Mutations in a minibinder against a DUF3558 domain-containing protein from Mycobacteriaceae

Target sequence: MKRAWTIAMAGLAILVAVSCNPGADSEQGGNKIMEPTPVKMSEALRVTTENLAFVTAEKVEPGVNDVERMGCRTSYNSALPEGPPWWLRLQRDFANPTPELIAAVLERLESLSSKGFHRQESKRPEPEPVNSRTYRDGAGYIVSAREDVRGNGIHVYVVTSSSPCADED

Starting binder sequence: DFDRIERYLFMAKERGDDFFKAAFDRAARVLEERFGKKVKDPEKFEKVLEELRRNGEDFRDFREFLRALRRLI

Structure prediction before any mutation:
Amino acid sequence: MKRAWTIAMAGLAILVAVSCNPGADSEQGGNKIMEPTPVKMSEALRVTTENLAFVTAEKVEPGVNDVERMGCRTSYNSALPEGPPWWLRLQRDFANPTPELIAAVLERLESLSSKGFHRQESKRPEPEPVNSRTYRDGAGYIVSAREDVRGNGIHVYVVTSSSPCADED
Amino acid sequence: DFDRIERYLFMAKERGDDFFKAAFDRAARVLEERFGKKVKDPEKFEKVLEELRRNGEDFRDFREFLRALRRLI
Repeated sequence: MKRAWTIAMAGLAILVAVSCNPGADSEQGGNKIMEPTPVKMSEALRVTTENLAFVTAEKVEPGVNDVERMGCRTSYNSALPEGPPWWLRLQRDFANPTPELIAAVLERLESLSSKGFHRQESKRPEPEPVNSRTYRDGAGYIVSAREDVRGNGIHVYVVTSSSPCADED
Repeated sequence: DFDRIERYLFMAKERGDDFFKAAFDRAARVLEERFGKKVKDPEKFEKVLEELRRNGEDFRDFREFLRALRRLI
């Protein structure tokens, strides 16, 4: 997994939002995309990793390049968001998934209900069988599985685990 | 560069509609500035961006509109 995330905000002081953010907010406060949480990055990584490991039934020890980190604030100098705060995302792709693999993932996703997760409703009916699902807990942790067909025609079952926005430790 | 913006929009949509709405306006403006007049079909490019804004609430439709956008670049 390669992530070409470059956030070089040399002009943050210049981005003191005199003309672009007319209003009450500090640059960090006014630019936040999600509600702030008291969660620290180390906890966000631990929980996101545990959730992925649970749903995939795999031992997950993410390396530096396995963790996607996305900013929680808009940026005046870049199309990409900046942090802090940051939210974290892990992804596990299963190429050519068997029906048994999909069923096992769905069962473990459903069991997240005992941990305070709730299945997010689709805005439109899903075609049967419904193998793509998203679960979110009260703190903003998300675990999802989605079926996809890549451009080369390969079927992939994608399991993702992500955190709410977290402050640096 | 389009790959990073596309990836960002995809992940923002995964996070939820509130997060996506806040993130999309900025990303769309940058996409129009960088690509809007350079693509082969600028009118269709703008239409696809508008579909992403209006009708991308269903994740399946959102993915189709993103693919359409990539083909125009």

The site spans several target strands and their neighboring loops. It combines nonpolar side chains (Met70, Ala79, Leu80, Trp87, Ile142) with basic residues (Arg89, Lys123, Arg124, Arg146) and acidic ones (Glu68, Asp148). The 73-residue binder meets it with helices 1, 2 and 4 and a loop. All structures and binding effects described here are computed, and none has been measured. Mutations always refer to the binder.

The first variant, Arg15Pro with Arg63Lys, ranks far worse than the starting design. In helix 1, Arg15 lies against target Met34, Trp87 and Ile142 and hydrogen-bonds to Ser162 and the backbones of Gly140 and Ser163. In helix 4, Arg63 pairs with target Asp148. The variant cannot be placed reliably, but proline lacks arginine's reach and may also distort the helix.

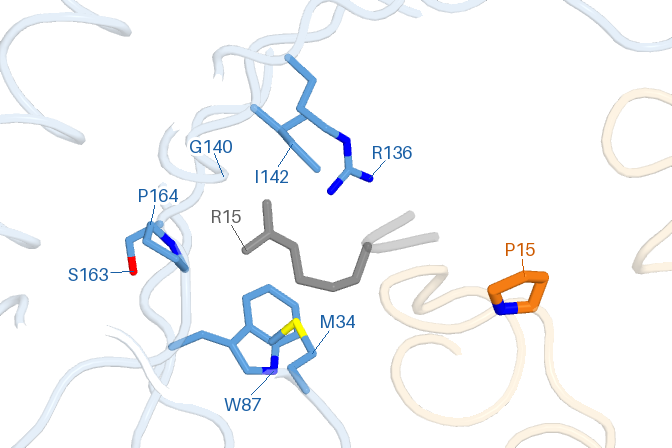
Arg15Pro overlaid on the earlier pose near target Trp87, Ile142 and Ser163, with the old side chain gray, the new one orange and target residues blue. Here and below, any dashes link polar atoms that lie close in one sampled model; the text counts only contacts that most of the models share.

Combining Arg4Ala, Arg7His, Arg26Lys and Asp61Asn gives a large predicted loss. The original residues contact target Leu80, Glu68, Tyr76 and Arg124, respectively. No dependable binding mode emerges, perhaps because the salt bridges from positions 7 and 61 both need charged side chains.

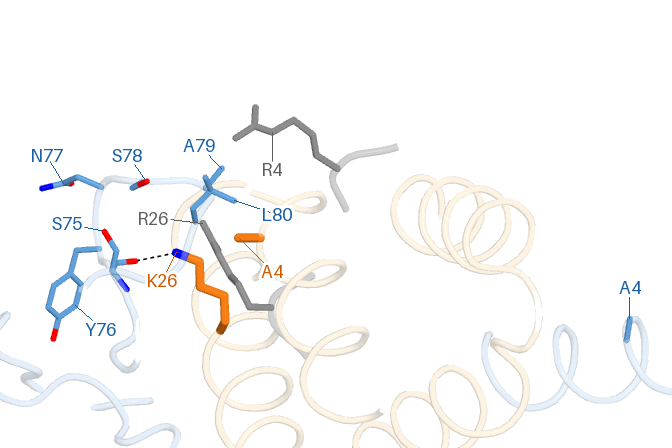
Arg26Lys and Arg4Ala with target Ser75, Tyr76 and Leu80.

Arg15Tyr with Arg67Asp is predicted to be strongly deleterious. The variant's placement is uncertain. Tyrosine probably cannot reproduce the hydrogen bonds of Arg15, and position 67 in helix 4 now carries the same charge as its former partner, target Asp148.

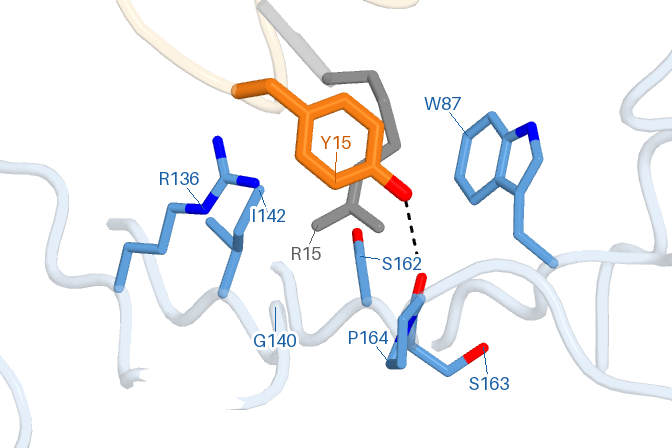
Arg15Tyr with target Trp87, Ile142 and Ser162.

With Arg4Lys, Glu14Arg, Phe19Gln and Phe59Ile, predicted affinity decreases sharply. Glu14 in helix 1 had paired with target Arg89 and Arg146, while Phe19 in helix 2 had covered target Ile33, Met34 and Trp87. No reliable complex is obtained, though charge reversal and the loss of an aromatic ring are plausible causes.

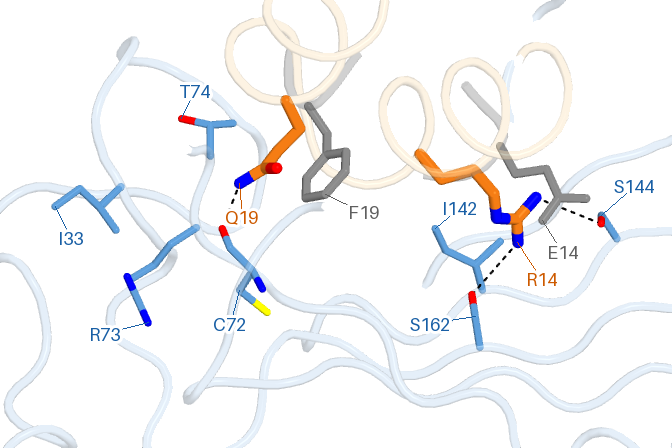
Phe19Gln and Glu14Arg with target Ile33, Ile142 and Ser144.

The helix 1 pair Arg7Gln and Phe10Ser makes a much poorer predicted binder, again without a trustworthy pose. Glutamine cannot keep the salt bridge to target Glu68, and serine offers little surface to replace the ring resting on target Arg146.

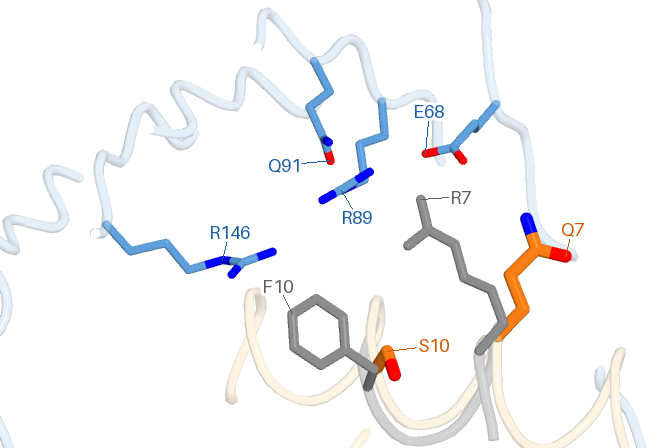
Arg7Gln and Phe10Ser with target Glu68, Arg89, Gln91 and Arg146.

A variant carrying Arg7Tyr, Arg15Gln, Ala23Ile and Arg60His ranks far worse. It removes the arginines that pair with target Glu68 and Glu126, as well as the one that reaches target Ser162. With the pose unresolved, their contributions cannot be separated.

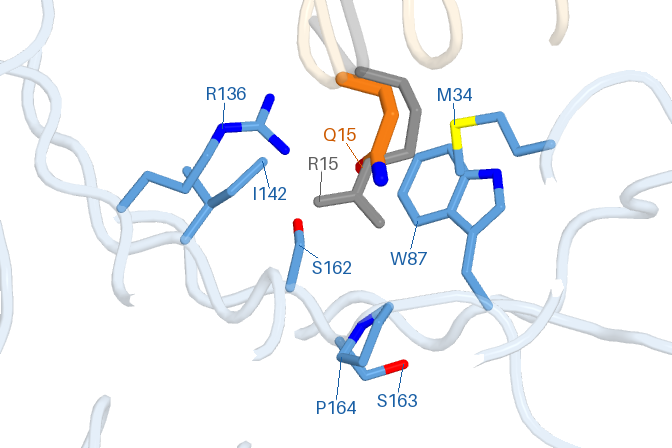
Arg15Gln with target Trp87, Ile142 and Ser162.

Arg15Gly with Arg63Glu brings a large predicted loss and no settled binding mode. Glycine has no side chain to lay against target Trp87, and glutamate would be expected to repel target Asp148.

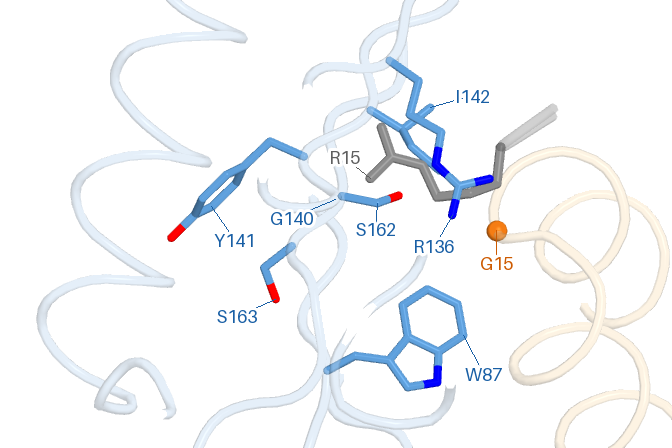
Arg15Gly with target Trp87, Gly140 and Ile142.

Met11Asn with Arg26Asn is predicted to be beneficial. In helix 1, Asn11 keeps methionine's contacts with target Met70, Trp87 and Arg89 and adds hydrogen bonds to Glu68 and Arg89. An amide, being both donor and acceptor, suits these oppositely charged neighbors. In helix 2, Asn26 trades target Ser75 and Tyr76 for Thr74 and the Ser78 backbone. The binder shifts, losing some contact with target Ile33 and Met34, while its Tyr8 gains hydrogen bonds to target Trp87 and the Gly71 backbone. Either mutation may be responsible, and both are carried forward in the best design so far.

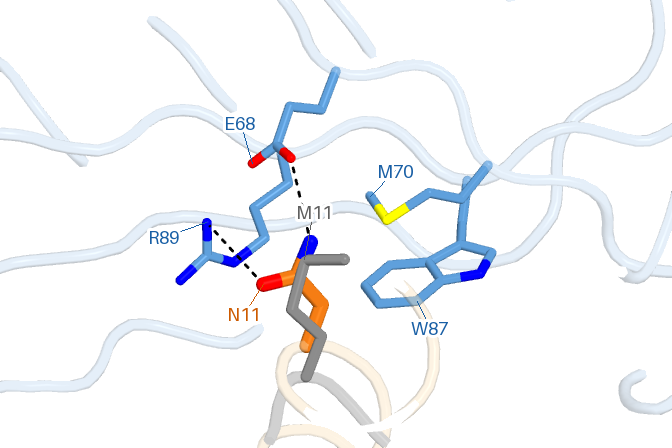
Met11Asn with target Glu68, Met70, Trp87 and Arg89.

Adding Arg4Lys, Phe20Tyr, Phe59Glu and Leu66Phe gives a predicted gain. In helix 4, Phe59 only grazed target Arg146, whereas Glu59 forms a salt bridge with it, despite the nearby Asp148. Lys4 maintains the contact with target Leu80, and positions 20 and 66 make no lasting contact. Binder Asp61 also regains target Arg124. The added charge pairing is a plausible explanation, although no mutation is tested alone. All four are kept, making this the best design so far.

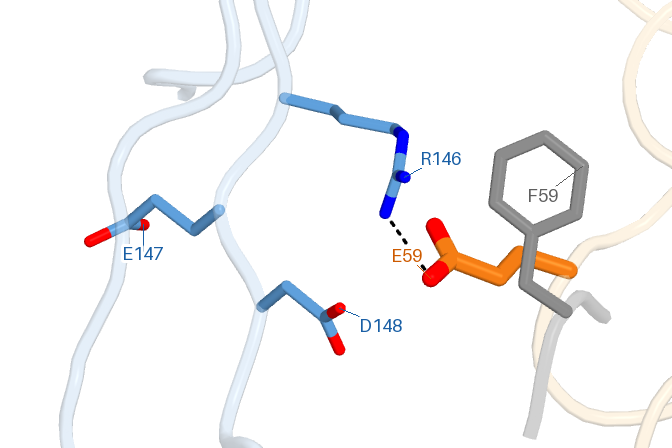
Phe59Glu with target Arg146, Glu147 and Asp148.

Predicted affinity decreases steeply with Phe19His and Val30Met, both in helix 2. His19 hydrogen-bonds to target Glu35 and Trp87 but loses Ile33, while Met30 adds target Asn77 to its neighbors. Binder Arg15 loses its bond to target Ser162, and binder Ala27 leaves target Ala79. The new polar contacts apparently do not make up for the disturbed fit.

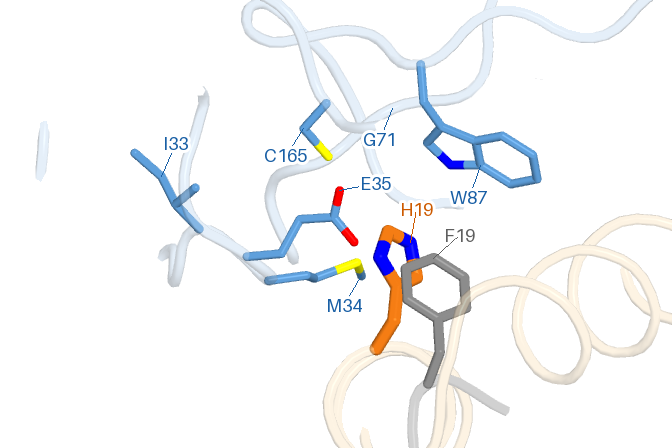
Phe19His with target Ile33, Met34, Glu35 and Trp87.

Ile5Tyr, Ala27Asn, Val30Asn and Arg63Gln together rank far worse, and the complex cannot be modelled with confidence. The first three replace aliphatic side chains around target Ala79 with more polar ones, which probably suit its methyl group poorly. Gln63 gives up the charge facing target Asp148.

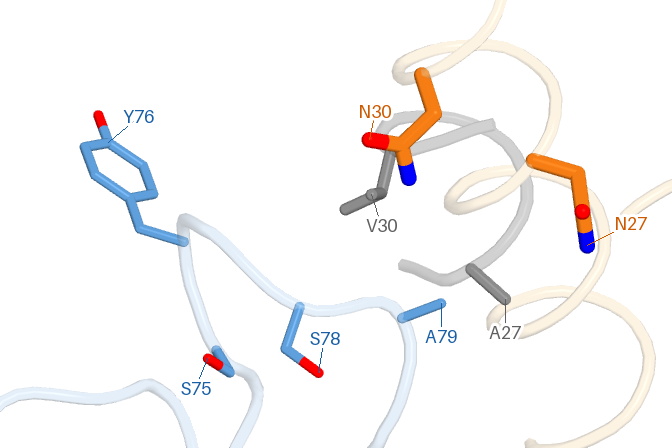
Val30Asn and Ala27Asn overlaid on the earlier pose near target Ser78 and Ala79.

Asn11Ile with Arg15Asp is predicted to be highly deleterious. Ile11 still touches target Arg89 but cannot form the amide's hydrogen bonds, and the short Asp15 makes no persistent contact. The binder moves, and its Tyr8 and Phe19 lose interactions with target Trp87.

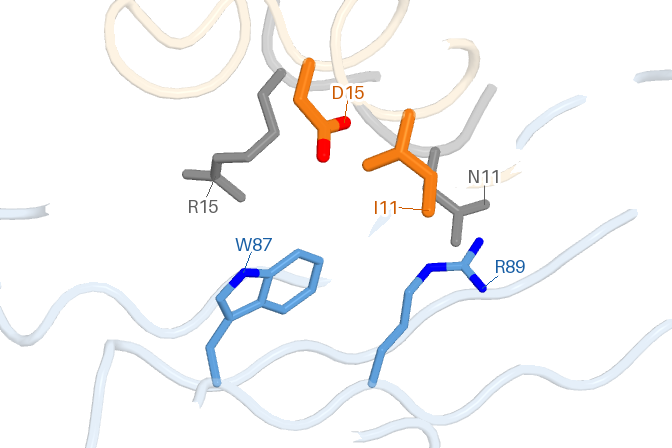
Arg15Asp and Asn11Ile near target Trp87 and Arg89, with the old binder overlaid on the new pose.

The variant with Arg15Val and Glu57Lys is a poorer predicted binder. Val15 retains nonpolar contact with target Trp87 and Ile142 but loses the side-chain hydrogen bonds, suggesting that it fills only part of arginine's role. Lys57, in the loop, loses a faint contact with target Lys123. In the altered pose, binder Asp58 and Asp61 also part from target Arg124.

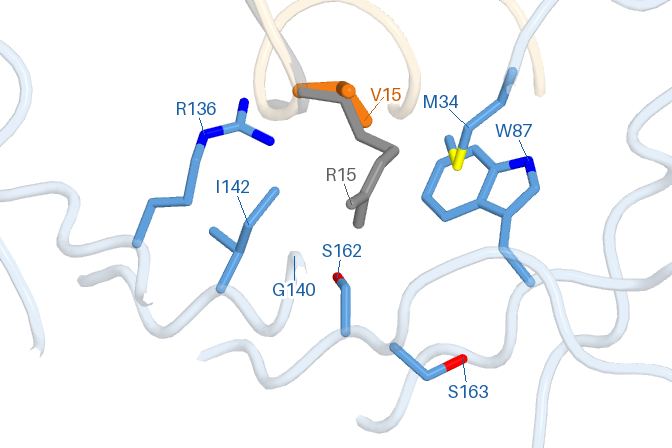
Arg15Val with target Trp87, Ile142 and Ser162.

Phe10His with Ala12Glu produces a large predicted loss. His10 only brushes target Arg146, where phenylalanine sat closely, and Glu12, like alanine, scarcely reaches target Trp87. The binder repositions and its Tyr8 loses the bonds to target Gly71 and Trp87, so the damage may be partly indirect.

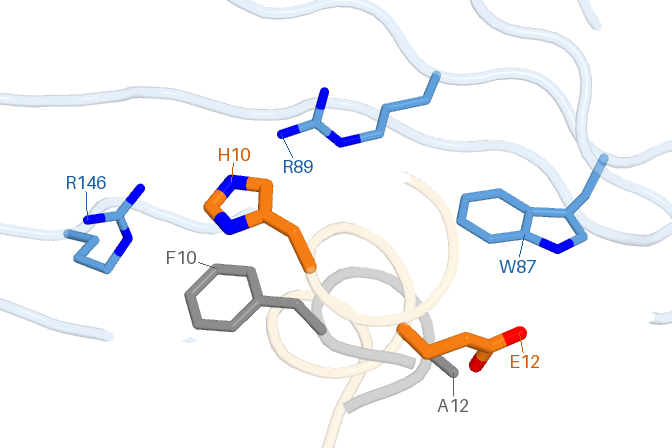
Phe10His and Ala12Glu with target Trp87, Arg89 and Arg146.

Glu14Lys with Phe19Tyr ranks worse. Lys14 loses the salt bridge to target Arg89 and instead bonds through its backbone to target Gln120. With the binder displaced, Tyr19 adds a hydrogen bond to target Trp87 but, like histidine, loses Ile33. Either loss could matter.

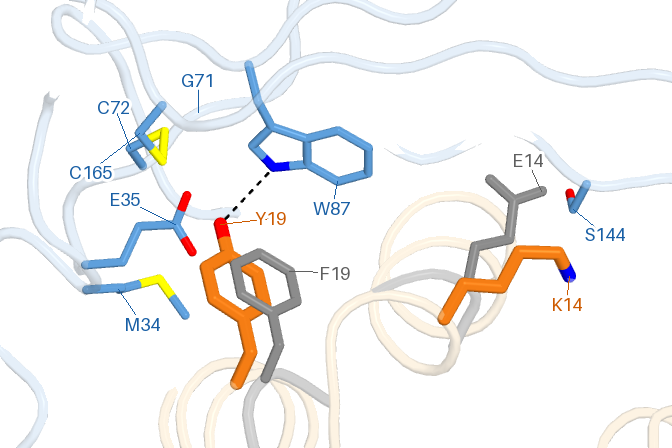
Phe19Tyr and Glu14Lys with target Met34, Trp87 and Ser144.

Asn11Ser with Arg29Tyr is predicted to be neutral, and neither is retained. Ser11 keeps a hydrogen bond to target Arg89 and touches Trp87, but loses Glu68. In helix 2, Tyr29 stays against target Tyr76 without arginine's hydrogen bonds to the loop backbone. The pose changes, and a new salt bridge between binder Arg15 and target Glu35 may offset these losses.

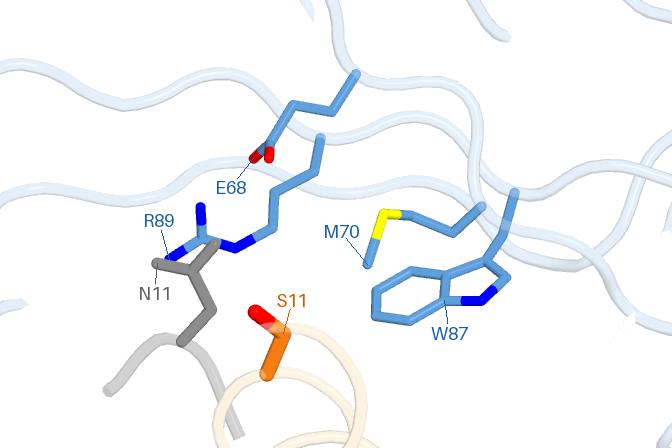
Asn11Ser with target Glu68, Met70, Trp87 and Arg89.

Predicted affinity decreases with Arg34Tyr, Asp58Asn, Glu59Ser and Asp61Gly. None of the new residues holds a contact, and the salt bridges from positions 58 and 61 to target Arg124, and from 59 to target Arg146, disappear. Binder Glu57 picks up target Arg124, apparently without fully compensating.

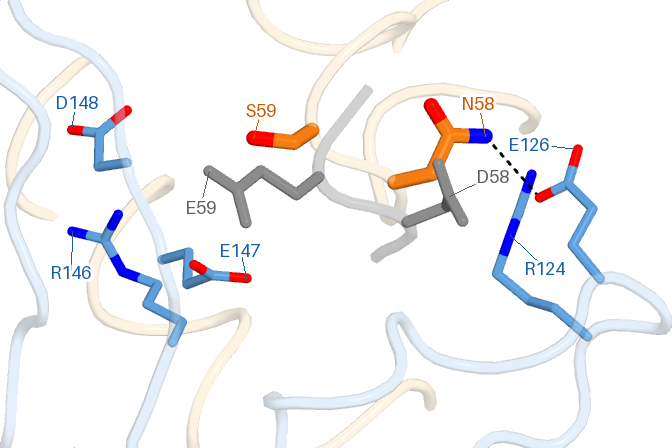
Asp58Asn and Glu59Ser with target Arg124, Arg146 and Asp148.

Arg7Lys, Asn11Trp, Arg15Lys and Phe19Trp yield a much poorer predicted binder. Lys7 preserves the salt bridge to target Glu68, but Lys15 loses target Ile142 and the bonds to Gly140 and Ser162. Trp11 makes broad contact without hydrogen bonds, and Trp19 leaves target Ile33 and Trp87. The bulkier rings may drive the accompanying movement, which separates binder Tyr8 from target Gly71 and Trp87.

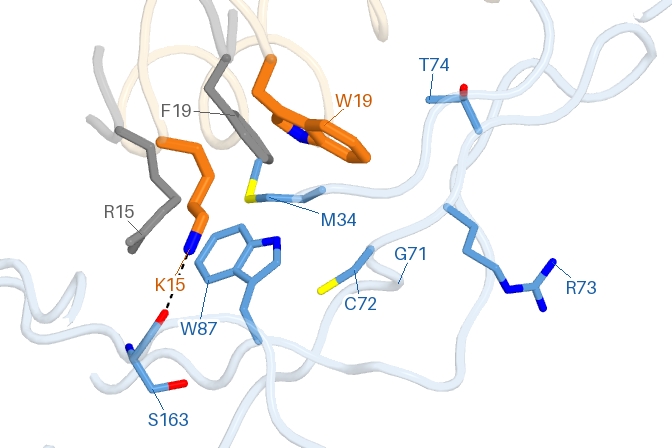
Arg15Lys and Phe19Trp with target Met34, Cys72, Trp87 and Ser163.

The best design overall carries Arg4Lys, Met11Asn, Phe20Tyr, Arg26Asn, Phe59Glu and Leu66Phe. It ranks far better than the starting design, and its interface is predicted with confidence.

Final binder sequence: DFDKIERYLFNAKERGDDFYKAAFDNAARVLEERFGKKVKDPEKFEKVLEELRRNGEDERDFREFFRALRRLI

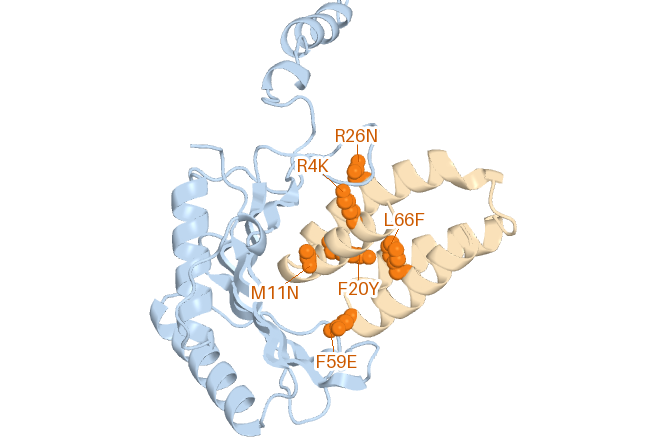
The final complex, with the target pale blue, the binder pale orange and side chains that differ from the start as orange spheres.

The predictions favor a binder that surrounds target Trp87 with Tyr8, Arg15 and Phe19, although all mutations were made in combination and individual roles are inferred. Position 15 appears to need arginine's length and hydrogen-bonding tip, and position 19 a nonpolar ring. Every variant replacing either ranks worse. Position 11 suits a small polar residue that bonds to target Arg89, with asparagine also reaching Glu68. Binder Phe10 is favored against target Arg146, as are aliphatic residues at positions 5, 27 and 30 around target Ala79, and Asn26 is accommodated beside target Thr74 and Ser78.

Around this center, the predictions favor complementary charges: acidic binder residues at 14 for target Arg89, at 58 and 61 for Arg124 and at 59 for Arg146, and basic ones at 7 for target Glu68 and 63 for Asp148. They disfavor reversing or removing these charges, adding bulk at positions 11 and 19, making the patch facing target Ala79 polar, and any change that pulls binder Tyr8 away from target Trp87.